Recognition of a mixed polar and hydrophobic surface on a DUF6593 protein

A surface that sets charged groups beside hydrocarbon poses a double problem. A binder must cover nonpolar patches while compensating the polar groups it strips of water, all from a single folded scaffold. The surface here belongs to a DUF6593 domain-containing protein from Peniophora sp. CBMAI 1063, and the binder is a 68-residue miniprotein. Every structure and binding outcome below is a computer prediction, with nothing measured.

Target sequence: MRFRLERRAVFQIDYIDIHSGHSEYTVTTRPATRSTTLEIVKHAGRRSEEIASVCFRELFPDTIELRDIKLATTVLSSSHTEGQYSEVVGERTKIKAKEYAHKEGKNTWTIHTPAAAVYTWTADGRELILRSEDDVEIAYIRPPRHEDDPGTGFATVFHIDDNVLEDIDQIVVSGVYLKYKVDHTGSAPSVENKYMPPAAISPSGWLQ

Starting binder: QIEVVTKAEFLFFAYEYRYENQDRFGLTKKQIKKIVKDYKKALDKASKNGIELTFEIGGITFIVPPER

Computed backbone of the complex, before any changes:
Amino acid sequence: MRFRLERRAVFQIDYIDIHSGHSEYTVTTRPATRSTTLEIVKHAGRRSEEIASVCFRELFPDTIELRDIKLATTVLSSSHTEGQYSEVVGERTKIKAKEYAHKEGKNTWTIHTPAAAVYTWTADGRELILRSEDDVEIAYIRPPRHEDDPGTGFATVFHIDDNVLEDIDQIVVSGVYLKYKVDHTGSAPSVENKYMPPAAISPSGWLQ
Amino acid sequence: QIEVVTKAEFLFFAYEYRYENQDRFGLTKKQIKKIVKDYKKALDKASKNGIELTFEIGGITFIVPPER
Repeated sequence: MRFRLERRAVFQIDYIDIHSGHSEYTVTTRPATRSTTLEIVKHAGRRSEEIASVCFRELFPDTIELRDIKLATTVLSSSHTEGQYSEVVGERTKIKAKEYAHKEGKNTWTIHTPAAAVYTWTADGRELILRSEDDVEIAYIRPPRHEDDPGTGFATVFHIDDNVLEDIDQIVVSGVYLKYKVDHTGSAPSVENKYMPPAAISPSGWLQ
Repeated sequence: QIEVVTKAEFLFFAYEYRYENQDRFGLTKKQIKKIVKDYKKALDKASKNGIELTFEIGGITFIVPPER
């Protein structure tokens, strides 16, 4: 499965399957003063369902709300803490994001599948790569490049190996969370660039 | 296209637009954060004085009313 990420509206990004041309997921961002929420919607034919919500909070740990009960049961039963998640309560399960994608190092996170497999996300610059326990690349998220696959153009690509599609929702949700985290955190040494950003057009409605 | 947005919504999109086009603009993440920080300073000053600001990004006109 290979998605191109395509901005549909100011705060909505579609995950377009490059083969079918259909949107399989839509991520809506809801920025607020002290938090930002990502709403992850899965599309199946004409039906759409929010499967997860990720909240980044200024003064509190990040959270993930799992709204698909099968996804929630899977994640909680396979967490790094045995026996703590003996049952899922309700249709909406909210956990700390670190319990969903357990940080192992500065740029590495693990997720656990229902089959007890452990996958590791690694951030390398703007790229995220998911590997199996055997160090086999099973998914990646890559920023646009000039010489990248012509079928994707200048879009970010999210690729998931066909052999792990049974875990696709869990991989997508963790990828959405970690992509935002990598995109919006950290600092890198600046490189001089000659591009000047667009300035504000003008104040409107002010007559002093 | 005209969008009336909050300060938080504008600052998020101002970041995202530049980050999505980072290679085309030749910008680092640090430079993008500084640009957005300068927008925040302008918006905070405008809001304190009850002033509405208008910005153009990516062919979209953003109107940011003062905070209550």

In the starting model, the binder's first helix runs past target Arg7, Val10, Phe11, Pro31, Arg126, Asp183 and His184, with further contacts from its second helix and its strands. Each mutant is made from the incumbent, the best design so far, and compared with it. Substitutions always refer to the binder.

For p.Tyr15Ser, the predicted outcome against the incumbent is a large loss. Tyr15, in the first helix, lies against target Asp183 and His184 and hydrogen-bonds to the Asp183 backbone. The serine mutant cannot be placed reliably on the target. Serine keeps a hydroxyl but lacks the ring's reach and surface, which suggests that a polar group alone is insufficient.

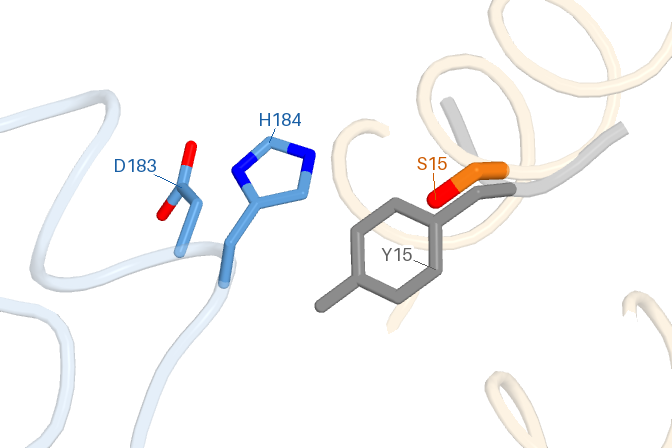
Substitution p.Tyr15Ser beside target Asp183 and His184, with the old side chain gray, the new one orange and target residues blue. Only one of the repeated predictions is pictured each time, with dashes for its possible hydrogen bonds; the text follows the consensus of the predictions, so the two can differ.

Relative to the incumbent, p.Glu20Met weakens the predicted association. Glu20, further along the same helix, forms a salt bridge with target Arg7. Methionine only grazes target Arg126, Pro144 and Thr156, and a new contact between binder Tyr39 and target Ile201 apparently cannot make up for the missing ion pair.

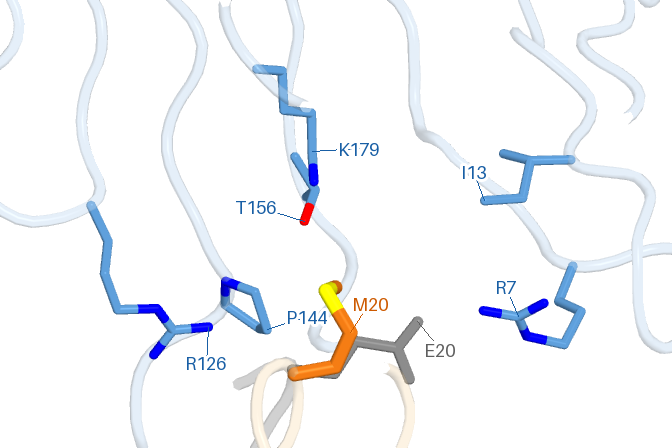
Substitution p.Glu20Met among target Arg7, Ile13, Arg126, Pro144, Thr156 and Lys179.

The p.Phe25Tyr/p.Leu53Ser mutant is expected to bind far less strongly. Neither Phe25, in the first helix, nor Leu53, in the second strand, has a persistent target contact, and the mutant's placement is uncertain. Making two hydrophobic side chains more polar may disturb the binder's own fold, but their effects cannot be separated.

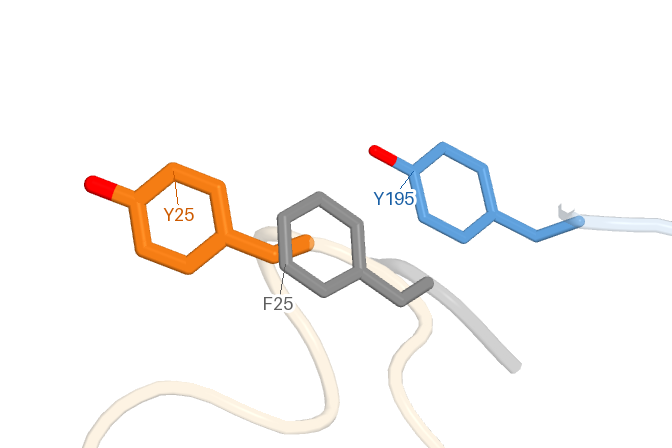
Substitution p.Phe25Tyr near target Tyr195, with the mutant overlaid on the earlier design's pose.

In silico, p.Glu16Ile looks like a downgrade. Glu16, in the first helix, pairs with target Arg7 and hydrogen-bonds to His184, although it also sits near the like charge of Asp183. No dependable binding arrangement emerges with isoleucine. Its hydrocarbon side chain can make neither polar bond, a cost that presumably outweighs any relief from repulsion.

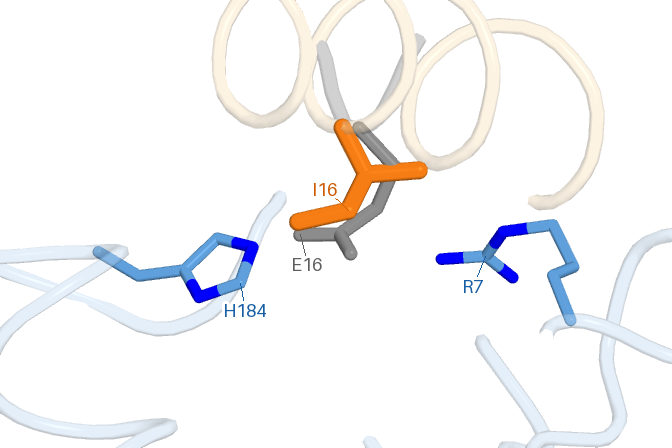
Substitution p.Glu16Ile with target Arg7 and His184.

With the incumbent as reference, the computed outcome for p.Glu20Leu is a loss. The carboxylate that pairs with target Arg7 is again removed, and this time the model settles on no trustworthy pose. Flexible methionine and branched leucine both fall short, pointing to charge as what this position supplies.

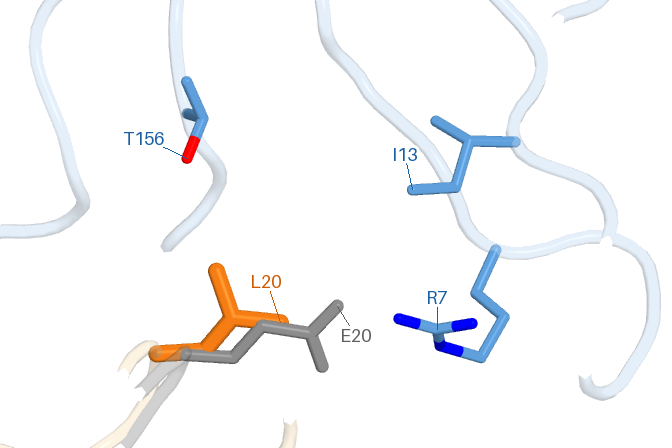
Substitution p.Glu20Leu near target Arg7, Ile13 and Thr156.

The substitution p.Lys29Glu greatly weakens the modelled association. From the second helix, Lys29 hydrogen-bonds to the backbone of target Val182 and Thr185 and rests against Asp183, where a target helix ends. Exposed carbonyl oxygens at a helix end welcome an ammonium group. Glutamate, whose mutant has no well-defined placement, cannot donate those bonds and would probably be repelled by Asp183.

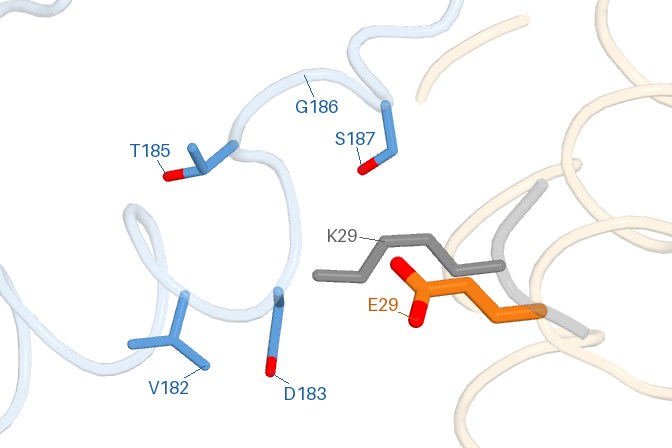
Substitution p.Lys29Glu beside target Val182, Asp183, Thr185, Gly186 and Ser187.

The p.Lys34Leu/p.Tyr39Glu mutant is predicted to bind more strongly, and it becomes the incumbent. Both positions lie in the second helix, and neither previously holds a steady contact. Leu34 now meets target Pro189, a suitable nonpolar partner, while Glu39 has no lasting partner on the target. The binder shifts, bringing its Gln31 against target Tyr195 and losing the hydrogen bond from its Tyr19 to target Asp183. The gain belongs to the pair, since neither substitution is tested alone.

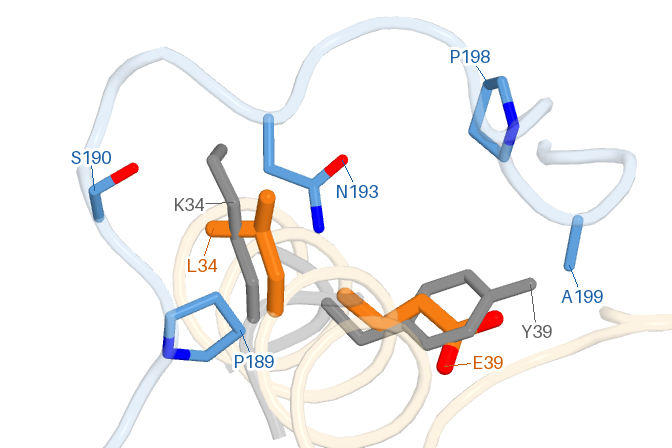
Substitutions p.Lys34Leu/p.Tyr39Glu with target Pro189, Ser190, Asn193, Pro198 and Ala199.

By computation, p.Glu3Tyr looks like a wash, and it is not retained. Either side chain reaches from the first strand to target Val10. The pose moves, and binder Phe12 loses contact with target Tyr180. Valine can rest against methylene groups or an aromatic ring, which may explain the tolerance.

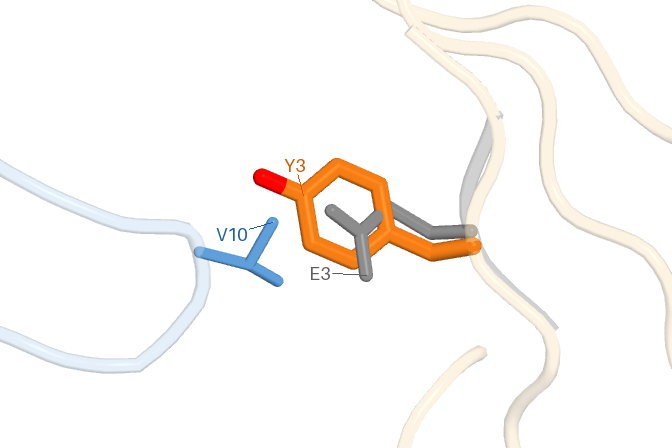
Substitution p.Glu3Tyr next to target Val10.

For p.Gln22Met, the predicted outcome is a gain, and the mutant takes over as incumbent. Gln22, in the first helix, hydrogen-bonds to target Arg126, whereas methionine lies against it. Arginine has a hydrocarbon stem and a flat guanidinium face, both plausible supports for a flexible thioether. Changes elsewhere may contribute: binder Tyr19 regains its bond to target Asp183 and binder Arg24 meets target Phe154, although binder Lys33 loses a bond to the target Thr185 backbone.

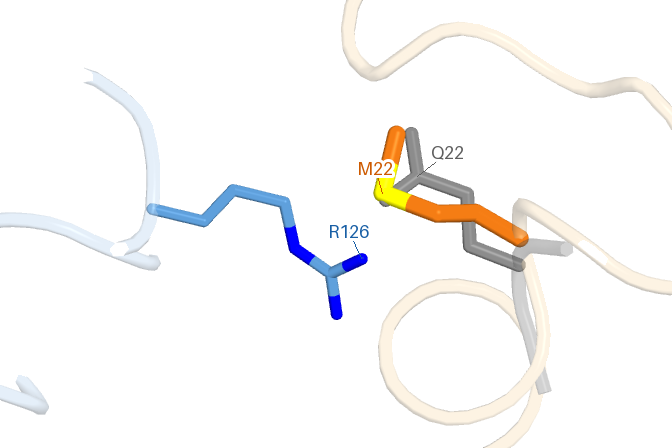
Substitution p.Gln22Met alongside target Arg126.

Relative to the incumbent, p.Phe62Tyr sharply weakens the computed association. Both rings, carried on the third strand, touch target Val10, but the mutant loses a hydrogen bond between binder Lys29 and the target Asp183 backbone. The added hydroxyl may be poorly accommodated in nonpolar surroundings, though the contacts hardly account for so large a penalty.

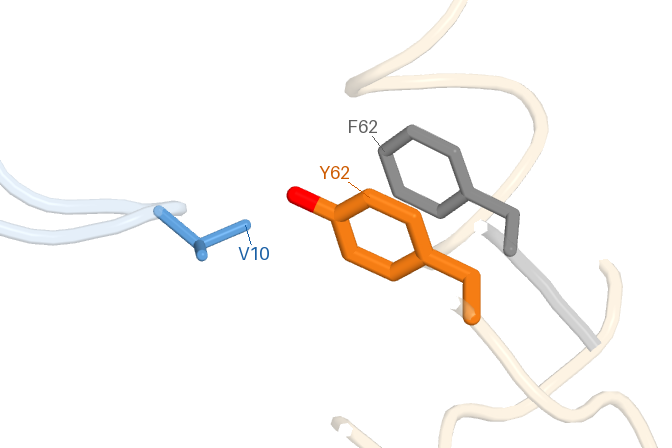
Substitution p.Phe62Tyr next to target Val10.

The p.Glu16Asn mutant is expected to bind much less strongly. Asparagine keeps the hydrogen bond to target His184 but gives up the packing against it and the salt bridge with Arg7. The nearby like charge at Asp183 ceases to be an issue, and binder Leu34 gains a contact with target Met196, yet these do not compensate. Together with the isoleucine result, this suggests that position 16 needs its negative charge.

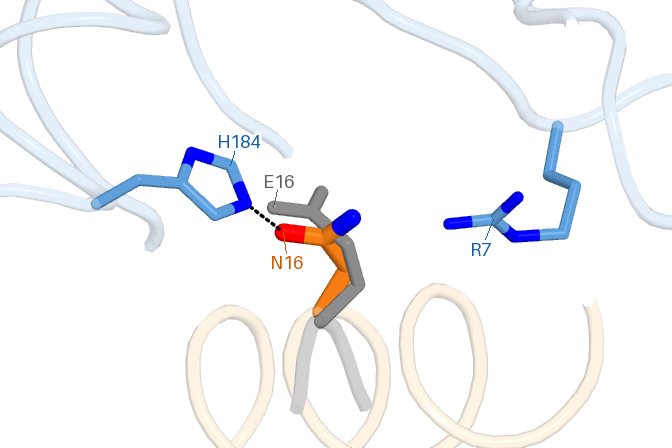
Substitution p.Glu16Asn with target Arg7 and His184.

In the model, p.Thr54Ile looks like a major downgrade. Thr54, in the second strand, only brushes target Ser202 and Ser204, and isoleucine makes no consistent contact. The binder is repositioned, and its Glu16 loses the salt bridge to target Arg7. That loss is a likely cause, although the contacts do not reveal why the binder moves.

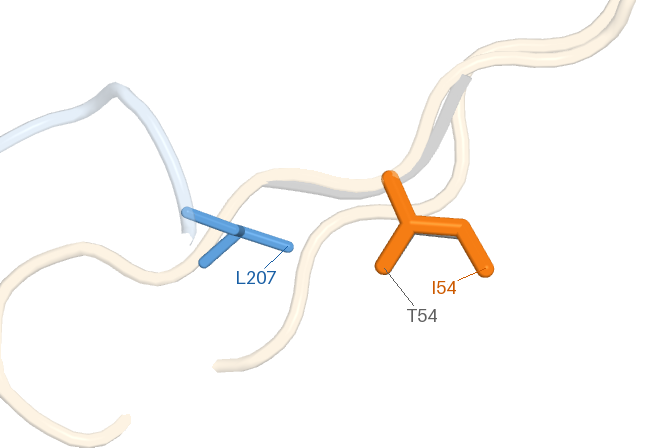
Substitution p.Thr54Ile near target Leu207, with the old binder overlaid on the new pose.

Set against the incumbent, p.Glu56Tyr gives a predicted loss. Glu56, also in the second strand, has no regular target partner, while tyrosine reaches target Ala200. Once more the salt bridge between binder Glu16 and target Arg7 disappears, so a small peripheral contact seems to be bought at the cost of a more valuable one.

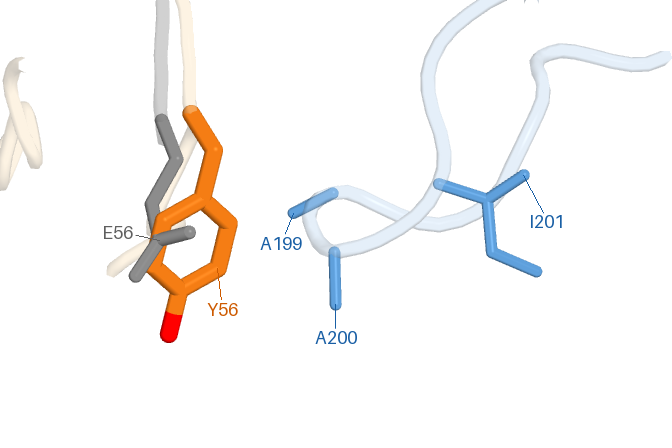
Substitution p.Glu56Tyr near target Ala199, Ala200 and Ile201.

The substitution p.Phe12Met leaves the predicted association essentially unaltered, and the incumbent stands. Phe12, in the first helix, contacts target Phe11, Thr29, Pro31, Tyr180 and His184. Methionine covers much the same ground, trading Thr29 for Thr36. Binder Phe13 gains target Phe11, and binder Lys33 regains the target Thr185 backbone. Binder Glu16 escapes the charge of target Asp183 but loses its hydrogen bond to His184. These changes appear to balance, and the aromatic ring seems dispensable.

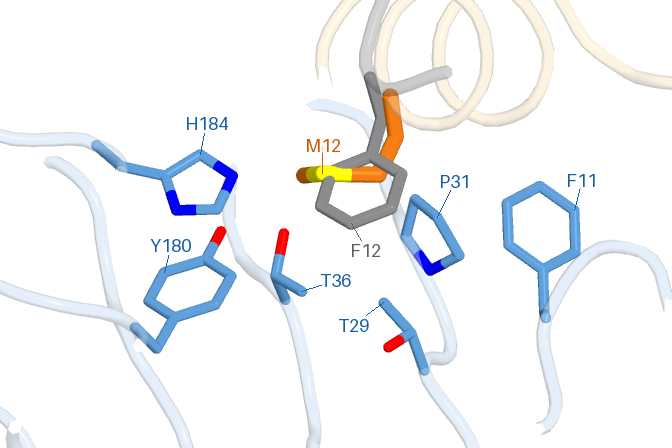
Substitution p.Phe12Met among target Phe11, Thr29, Pro31, Thr36, Tyr180 and His184.

The p.Phe12Asn mutant is predicted to bind more strongly and replaces the incumbent. Asparagine gives up most of the ring's packing but stays against target Pro31 and forms a hydrogen bond with Tyr180. As the pose adjusts, binder Phe13 reaches target Phe11 and binder Arg24 leaves target Phe154. Binder Glu16 moves clear of the Asp183 charge and, unlike in the methionine mutant, keeps its bond to His184. A compact amide may therefore suit this partly polar spot better than hydrophobic bulk.

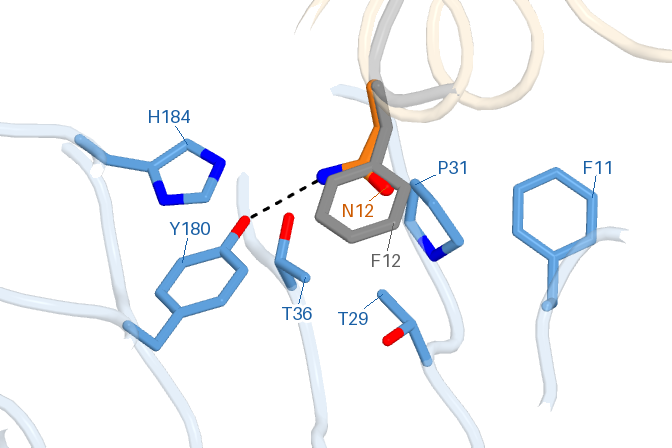
Substitution p.Phe12Asn among target Phe11, Thr29, Pro31, Thr36, Tyr180 and His184, with the old binder overlaid on the new pose.

The best design overall is thus p.Phe12Asn/p.Gln22Met/p.Lys34Leu/p.Tyr39Glu. It is predicted to bind far better than the starting binder, and its interface is modelled with confidence.

Final binder: QIEVVTKAEFLNFAYEYRYENMDRFGLTKKQIKLIVKDEKKALDKASKNGIELTFEIGGITFIVPPER

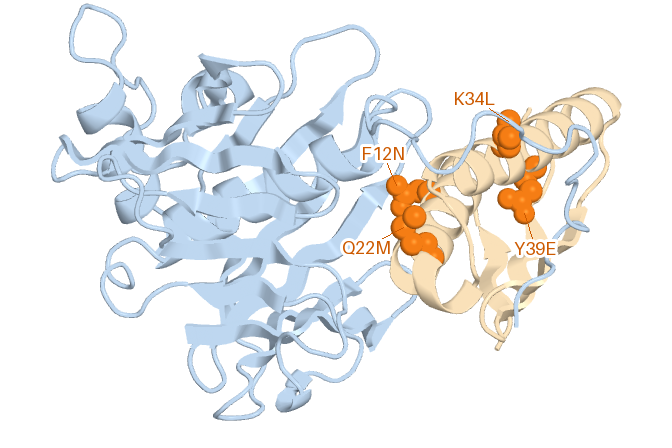
The final complex, with the target pale blue, the binder pale orange and side chains that differ from the start as orange spheres.

The predictions favor a binder that answers this target's polar groups specifically. Glutamates at binder positions 16 and 20 pair with target Arg7, Tyr15 lies across target Asp183 and His184, and binder Lys29 donates hydrogen bonds to the backbone at the end of that target helix. A small amide at position 12 suits target Tyr180, and methionine at 22 suits target Arg126. Binder Phe62 is preferred to tyrosine against target Val10, while position 3 accepts glutamate or tyrosine. Binder Phe13, Tyr19 and Asp23 add contacts with the target's Val10 and Phe11, Asp183, and Arg126 respectively, but their importance is untested. Leu34 and Glu39 are favored as a pair, although neither holds a steady contact in the final model.

The predictions disfavor neutralizing either glutamate facing target Arg7, shrinking binder Tyr15 to serine, reversing the charge of Lys29, and making positions 25 and 53 more polar together. They also argue against bulkier hydrophobic residues at 54 and 56, where an apparently peripheral change can cost the salt bridge made by Glu16.